Binder mutations at the aromatic pocket of an Alteromonadaceae peptidyl-prolyl cis-trans isomerase

The site on this target poses a mixed chemical problem. Its floor and walls are largely hydrophobic and aromatic (Tyr81, Phe91, Phe102, Trp111, Phe151, with Ile100, Val107 and Ile108), but Asp92 and Lys98 add opposite charges nearby, and the loops offer polar backbone groups. A binder has to fill the greasy part without leaving the polar groups unanswered. The target is a peptidyl-prolyl cis-trans isomerase, an enzyme that speeds the cis-trans isomerization of peptide bonds preceding proline.

Target sequence: MCSFNIALAEQFQFEIQQPNANLYSNGANHPSENYRKGQAFLMANAKKQGVVTTRSGLQYKILRKGKGQYPKSYNQVKVFYQGKTLDNKVFDSNINQKPITFGLNQVIKGWTEGLTKVSEGGRIELYIPSDLAYGAKGAPPAIGQHETLIFVIDLIKVY

The binder is a 64-residue miniprotein. One helix, beginning near residue 33, lies over the pocket, flanked by the loop before it (residues 27 to 32) and by strand 3.

Starting binder sequence: MSKKLRLKLIVTFKNGEEKTFSKTYLHDGNYDFLSIRRQLIKKVKEYAKKNGLEYKSHKVELED

Here is the predicted structure of the unmutated complex.
Amino acid sequence: MCSFNIALAEQFQFEIQQPNANLYSNGANHPSENYRKGQAFLMANAKKQGVVTTRSGLQYKILRKGKGQYPKSYNQVKVFYQGKTLDNKVFDSNINQKPITFGLNQVIKGWTEGLTKVSEGGRIELYIPSDLAYGAKGAPPAIGQHETLIFVIDLIKVY
Amino acid sequence: MSKKLRLKLIVTFKNGEEKTFSKTYLHDGNYDFLSIRRQLIKKVKEYAKKNGLEYKSHKVELED
């Protein structure tokens, strides 16, 4: 997929600050700092209005209520999403492309749980501790060890 | 017991060429659908650039 840039991408840019000059192996080489920053972020974020902390430590905020059913962990879902690290670096997105469909049991634990909290047609923001994301190993080169991740997800369809 | 999965992106380029990009993985904390898809998309972009190709469409298949 070589293409990018549609109006939808511009909608997300105002909420994400991305330093383009220093996009090398950002968090991969700083695991203790990543963990500490994640814990501090999540502690502060848990107190913000609209943010729910679940028993697993996942945090989420509903940005738009949907009108359909809530997915269960065994469902397939169709989504648009954008993911970033705490440094506001976007590491993945399909907002410039077609939505993608996948099984909720095929993604990181934070997504599997988090998408059950929003109904079809809704939008959710997930704040995912590293233990519910890519953990101690990360997902190089974009996601370092012990990184807390932020996703905004549009749940288009549940199957 | 973790199941071995194969994610395939079957890409069609505007010149009519079709090429499959795939990777086999075990679903765990480091490997999930999105992370493997991200790796394959990078390979598609590199291949297209190297060969002067323009993307047209793709299909996604996940096999167990």
């Amino acid at each position: 997929m070589c293409s990018f840039n549609i109006a939808l991408a511009e909608q997300f840019q105002f909420e994400i600050q991305q330093p383009n000059a220093n996009l090398y192996s950002n968090g991969a080489n700083h695991p203790s700092e990543n963990y500490r920053k994640g814990q501090a972020f999540l502690m502060a974020n848990a107190k913000k209005q609209g943010v729910v902390t679940t028993r697993s430590g996942l945090q989420y905020k509903i940005l738009r209520k949907g009108k359909g059913q809530y997915p269960k962990s065994y469902n397939q879902v169709k989504v648009f999403y954008q993911g970033k690290t705490l440094d506001n670096k976007v590491f993945d997105s399909n907002i410039n492309q077609k939505p993608i469909t996948f099984g909720l049991n095929q993604v990181i634990k934070g997504w599997t749980e988090g998408l059950t909290k929003v109904s079809e047609g809704g939008r959710i923001e997930l704040y995912i501790p590293s233990d519910l994301a890519y953990g101690a190993k990360g997902a190089p080169p974009a996601i370092g060890q012990h990184e807390t991740l932020i996703f905004v997800i549009d749940l288009i369809k549940v199957y | 017991m973790s199941k071995k999965l194969r994610l395939k992106l079957i890409v069609t380029f505007k010149n009519g060429e079709e090429k499959t990009f795939s990777k086999t993985y075990l679903h765990d904390g480091n490997y999930d659908f999105l992370s493997i898809r991200r790796q394959l998309i990078k390979k598609v972009k590199e291949y297209a650039k190297k060969n002067g190709l323009e993307y047209k469409s793709h299909k996604v298949e996940l096999e167990d």

All structures and binding effects described here are computed, not measured, and may be wrong. Each design is compared with the parent sequence, the best one so far.

The first design combines D32M + R37F + K45L. In the parent sequence, Asp32, in the loop before the helix, touches target Val107, Ile108 and Tyr134 and hydrogen-bonds to Tyr134 and to the backbone of Ile108. Arg37 lies against target Ile100, and Lys45 has no steady contact. The predicted effect is strongly negative, and the parent sequence stands. No reliable binding pose emerges, so new contacts cannot be read. Methionine cannot replace the hydrogen bonds of Asp32, a likely contributor, though the three mutations are not separated.

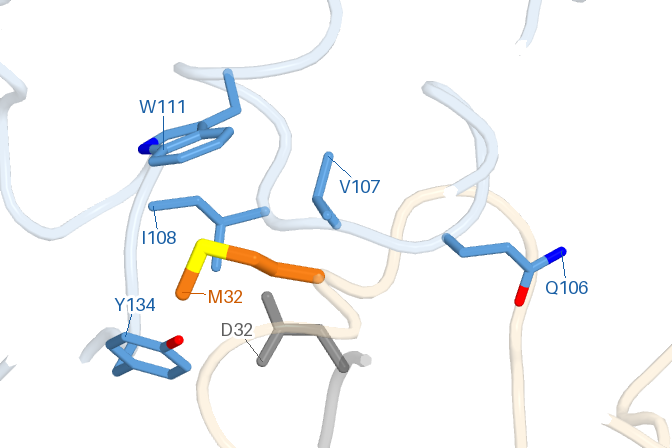
D32M, with the old side chain in gray, the new one in orange and target residues Gln106, Val107, Ile108, Trp111 and Tyr134 in blue. In every panel, a dashed line is a polar contact in that particular model; some don't hold up in repeat predictions, and the text doesn't count them.

The next design carries L5T alone. Leu5, on strand 1, only grazes target Gln106. Even so, the predicted effect is negative and large, and the mutation is dropped. The model again finds no trustworthy pose, and so slight a contact does not explain the size of the loss.

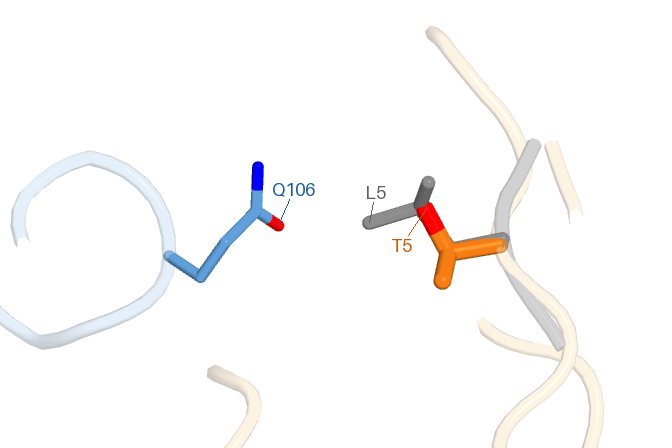
L5T beside target Gln106.

D32N + S35Q + R37E returns to the loop and helix. Asp32 and Arg37 have the contacts already described, while Ser35 touches target Tyr134. For this design too the predicted effect is strongly negative; the parent sequence is kept. The pose is not dependable. Glutamate at 37 puts a negative charge on the helix face near target Asp92, so repulsion may contribute, but the mutations came together.

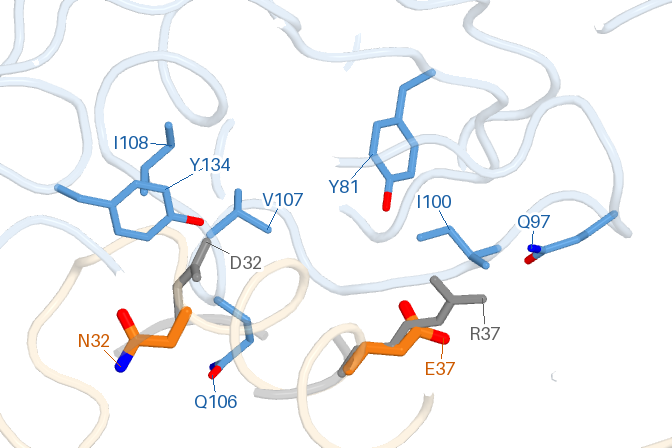
D32N and R37E, with target residues Tyr81, Gln97, Ile100, Gln106, Val107, Ile108 and Tyr134.

F33A + S57D + L62I changes the start of the helix and strand 3. Phe33 touches target Phe102 and Gln106, and its backbone hydrogen-bonds to the backbone of Gln106. Ser57 has no steady contact, and Leu62 meets Gln106. The predicted effect is positive, and all three mutations enter the parent sequence. Ala33 and Ile62 keep the listed contacts, Asp57 gains a salt bridge with target Lys98, and the pose shifts so that Leu34 and Arg37 reach Phe102 and Val60 reaches Ile100. The new charge pairing is a plausible source of the gain, but no single mutation can be credited.

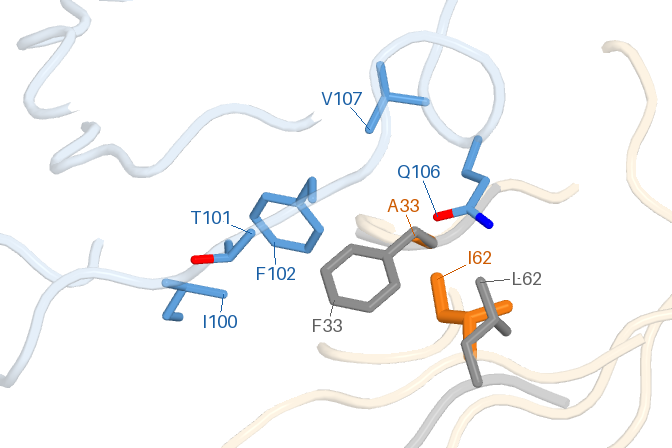
F33A and L62I, with target residues Ile100, Thr101, Phe102, Gln106 and Val107.

R38I tests a helix residue that touches target Phe91 and Asp92, forms a salt bridge with Asp92 and hydrogen-bonds to Tyr134. The predicted effect is close to neutral, so the mutation is not carried forward. Ile38 still touches Phe91 and Asp92 but loses both polar interactions; Asp32 also loses contact with Ile108, and Arg37 with Phe102. Hydrophobic contact with Phe91 may offset part of what is lost.

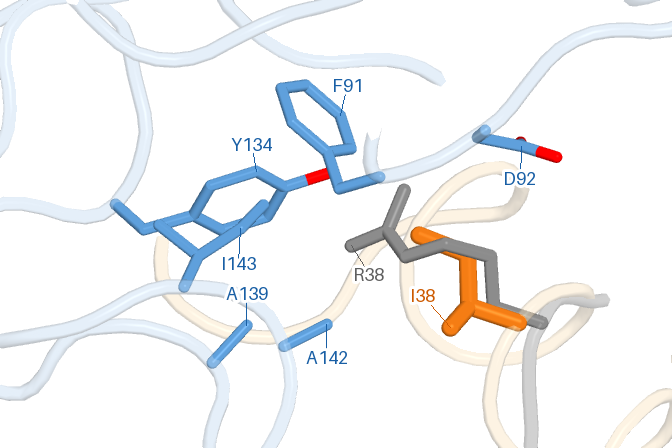
R38I, with target residues Phe91, Asp92, Tyr134, Ala139, Ala142 and Ile143.

H58Y + V60A alters strand 3, where His58 makes only marginal contact with target Gln97 and Ile100, and Val60 sits against Ile100. The predicted effect is negative by a wide margin, leaving the parent sequence unchanged. Tyr58 gains a hydrogen bond to Gln97 and fuller contact with both residues, and Arg37 also hydrogen-bonds to Gln97. Ala60, however, hardly reaches Ile100, and Asp32 loses Ile108. The smaller side chain at 60 may leave Ile100 poorly covered, though the pair is not separated.

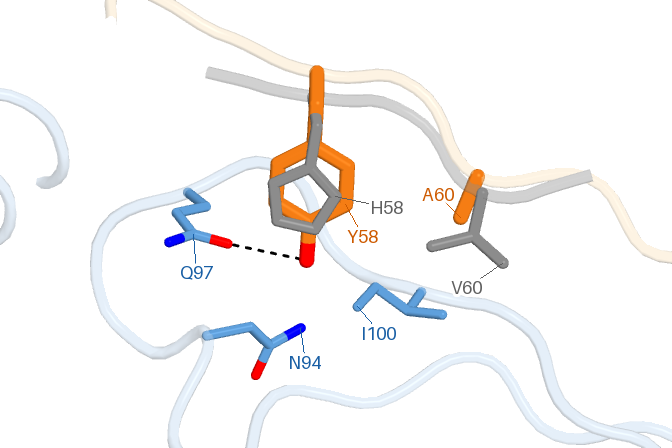
H58Y and V60A, with target residues Asn94, Gln97 and Ile100.

S35V + R37I replaces two polar helix residues. Ser35 touches target Tyr134; Arg37 in this parent sequence touches Ile100 and Phe102, hydrogen-bonds to Tyr81 and forms a salt bridge with Asp92. Here the predicted effect is strongly negative, and neither mutation is retained. The pose is too uncertain to interpret. Isoleucine cannot pair with the charge of Asp92, which may account for some of the loss.

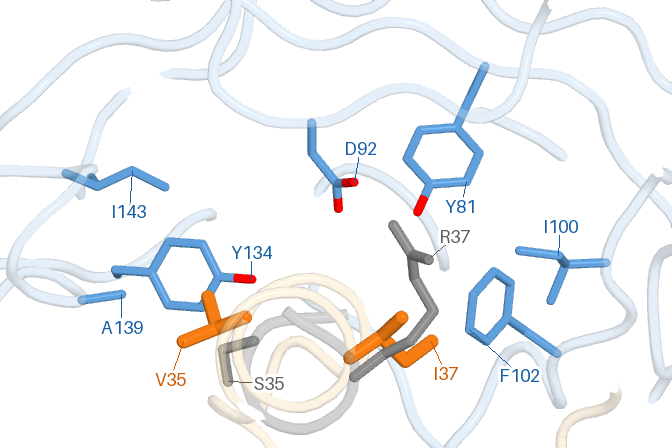
R37I and S35V, with target residues Tyr81, Asp92, Ile100, Phe102, Tyr134, Ala139 and Ile143.

K23Y sits on strand 2, where Lys23 has no steady target contact. The predicted effect is negative, and lysine stays. Tyr23 now touches target Phe14, and the binder's Phe21 reaches target Phe12 as the pose shifts. These added aromatic contacts do not explain the loss.

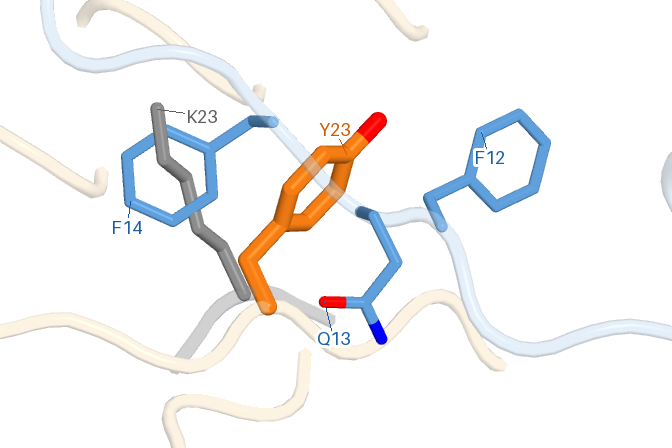
K23Y, with target residues Phe12, Gln13 and Phe14.

A33F + R38K restores phenylalanine at 33 and keeps a positive charge at 38. Ala33 touches target Phe102 and Gln106 and keeps its backbone hydrogen bond to Gln106; Arg38 engages Phe91, Asp92 and Tyr134. The predicted effect is negative and large, so the parent sequence holds. No pose can be relied on. The bulk of phenylalanine may not suit the shifted helix, but this design cannot separate that from the change at 38.

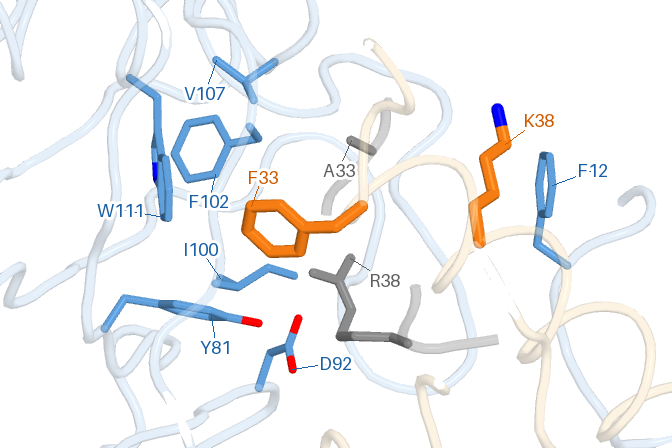
A33F and R38K, with target residues Phe12, Tyr81, Asp92, Ile100, Phe102, Val107 and Trp111.

L34V trims a helix side chain that touches target Phe102, Val107 and Trp111. The result is a negative predicted effect, and leucine is kept. Val34 touches Tyr81, Phe102 and Trp111 but no longer Val107, and the pose shifts. The shorter side chain probably fills the pocket less well.

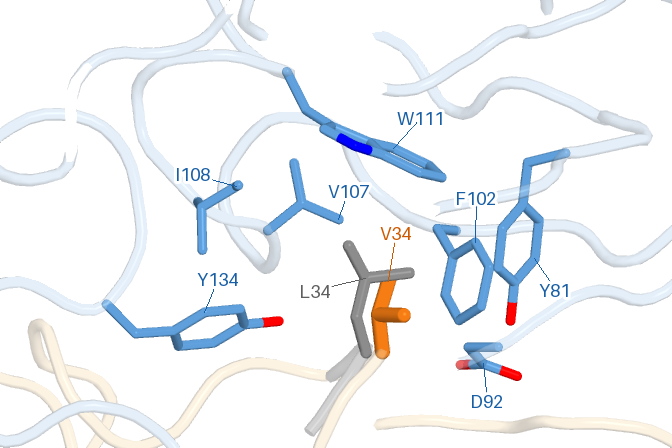
L34V, with target residues Tyr81, Asp92, Phe102, Val107, Ile108, Trp111 and Tyr134.

R38K now appears alone, replacing the arginine that bridges target Asp92 and hydrogen-bonds to Tyr134. The predicted effect is strongly negative, and the mutation is rejected. Lys38 still touches Phe91 and Asp92 and hydrogen-bonds to the backbone of Phe91, but the salt bridge and the Tyr134 bond are gone. R38I loses the same two interactions at little predicted cost, so the contacts do not fully explain this result.

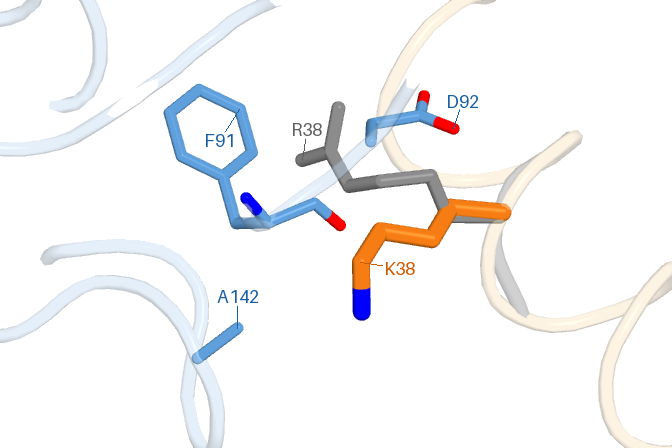
R38K, with target residues Phe91, Asp92 and Ala142.

L34R + R37F puts a charge where Leu34 meets target Phe102, Val107 and Trp111, and an aromatic ring where Arg37 engages Tyr81, Asp92, Ile100 and Phe102. The predicted effect is negative, again heavily, and the parent sequence remains. The modelled pose is unreliable. A charged side chain among aromatic residues is a likely liability, although the mutation at 37 may contribute as well.

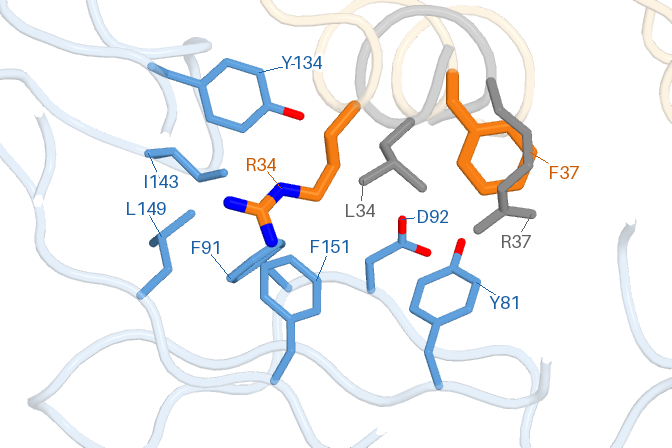
L34R and R37F, with target residues Tyr81, Phe91, Asp92, Tyr134, Ile143, Leu149 and Phe151.

R37H tests that helix position on its own, against the same four target residues. Its predicted effect is negative, and arginine stays. His37 keeps contact with Ile100 and Phe102 but loses the Tyr81 hydrogen bond and the Asp92 salt bridge. Histidine is shorter and less reliably charged, which likely makes it a poorer partner for the acid.

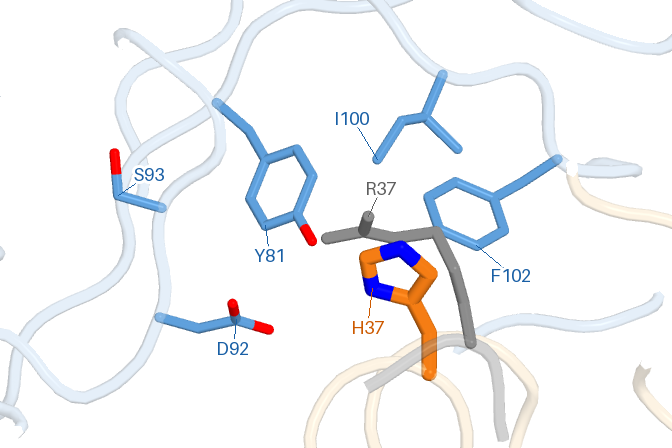
R37H, with target residues Tyr81, Asp92, Ser93, Ile100 and Phe102.

N30P + Y47F changes a loop residue and a helix residue. Asn30 hydrogen-bonds to the backbone of target Tyr134 and touches Lys137; Tyr47 has no steady contact. The predicted effect is negative, and both mutations are left out. Pro30 touches Pro19 and Lys137, Phe47 touches Phe12, and His27 loses Gln106 as the pose shifts. Proline's side chain cannot supply the lost hydrogen bond, a probable but unisolated cause.

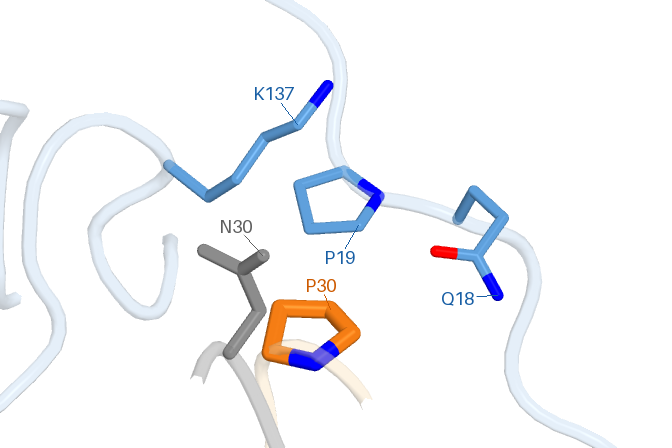
N30P, with target residues Gln18, Pro19 and Lys137.

D32T + A33S + L34M changes three neighbors at once. Asp32 bonds to target Ile108 and Tyr134, Ala33 meets Phe102 and Gln106, and Leu34 fills the space by Phe102, Val107 and Trp111. A strongly negative predicted effect follows, and the parent sequence is unaltered. Thr32 keeps Val107 and Ile108 but loses Tyr134 and both hydrogen bonds. Ser33 adds a side-chain hydrogen bond to the backbone of Gln106, and Met34 also reaches Phe151. Those gains evidently do not compensate, and the lost bonds of Asp32 are a likely reason.

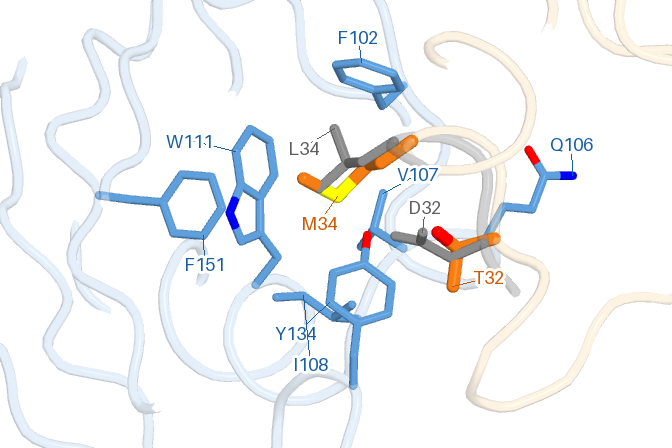
L34M and D32T, with target residues Phe102, Gln106, Val107, Ile108, Trp111, Tyr134 and Phe151.

L5F + K42R concerns strand 1 and the helix, at two residues without steady target contact in this parent sequence. The predicted effect is positive, and both mutations are carried forward. Phe5 now touches target Gln106 and Arg42 touches Pro141, while Arg37 loses Phe102 and Asp57 keeps only its salt bridge with Lys98. The larger side chains may simply cover more surface; their shares are unknown.

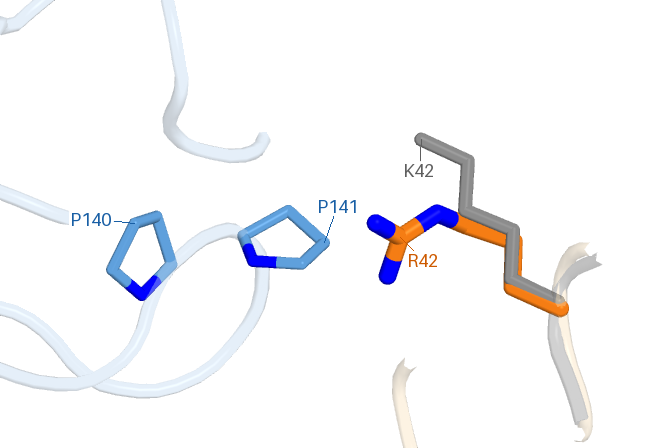
K42R, with target residues Pro140 and Pro141.

G29E adds a charged side chain to the loop, where Gly29 has only marginal contact with target Ala133. The predicted effect is positive, and Glu29 joins the parent sequence. It makes only slight contact with Ala133 and Tyr134, while a shift in pose brings Ile62 against Phe102. These modest changes do not clearly explain the gain.

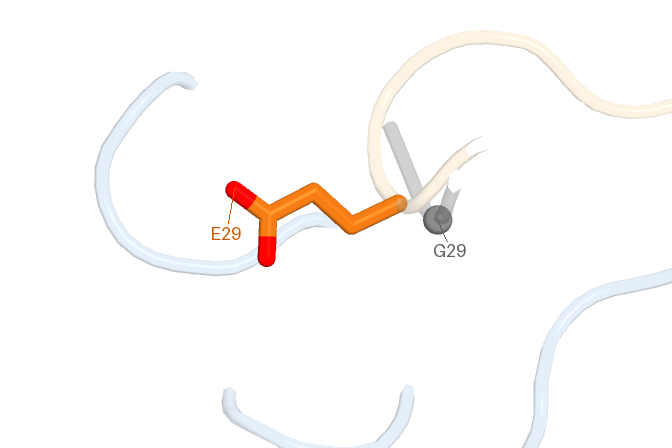
G29E, with no target residue close enough to be drawn.

H27N + K43R pairs a loop residue that touches target Gln106 and Val107 with a helix residue that has no steady contact. The predicted effect is negative, and neither mutation is adopted. Asn27 retains Gln106 but loses Val107, Arg43 still touches nothing steadily, and Leu34 gains Phe151. The smaller asparagine probably covers the loop less well, though the mutations are not separated.

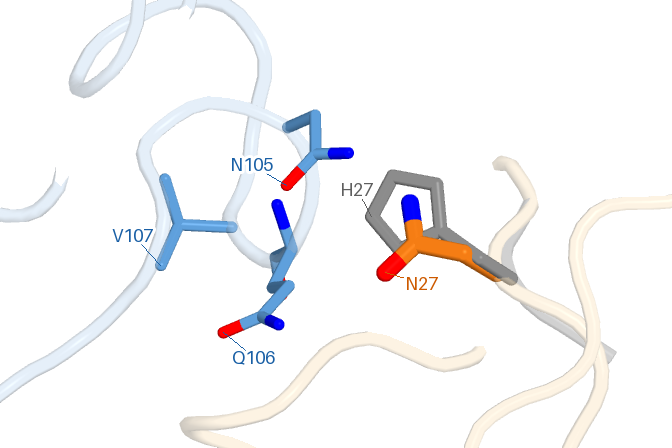
H27N, with target residues Asn105, Gln106 and Val107.

The best design overall is therefore the parent sequence that includes G29E. It differs from the start by L5F + G29E + F33A + K42R + S57D + L62I, and its predicted gain over the start is large.

Final binder sequence: MSKKFRLKLIVTFKNGEEKTFSKTYLHDENYDALSIRRQLIRKVKEYAKKNGLEYKDHKVEIED

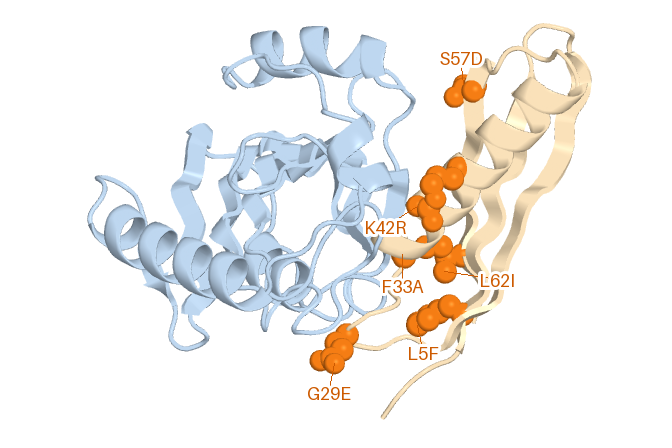
The whole final complex, with the target in pale blue, the binder in pale orange and the side chains that differ from the start as orange spheres.

Taken together, the predictions favor a binder that puts a medium-sized hydrophobic side chain into the aromatic pocket and surrounds it with well-matched polar groups. Position 34 carries the pocket contact and favors leucine: valine alone is worse, and the designs containing methionine or arginine fare much worse. Position 37 favors arginine, which reaches both Tyr81 and Asp92; histidine alone is worse, and every design with a hydrophobic or acidic residue there does badly. At position 38, arginine and isoleucine are nearly equal, but lysine is best avoided.

In the loop, Asp32 is favored for its hydrogen bonds to Ile108 and Tyr134, since every design replacing it is much worse, though always alongside other mutations. Asn30 and His27 also look worth keeping, with the same reservation. Small residues seem to suit positions 33 and 35, and a branched hydrophobic residue suits positions 60 and 62, but none of these is tested alone. An acid at 57 to meet Lys98, and larger side chains at 5 and 42, belong to improved designs without having earned separate credit. Threonine at 5 and tyrosine at 23 are disfavored on their own. Above all, the predictions warn against trading the polar partners of Asp92, Ile108 and Tyr134 for extra contact elsewhere, with R38I the one near-neutral exception.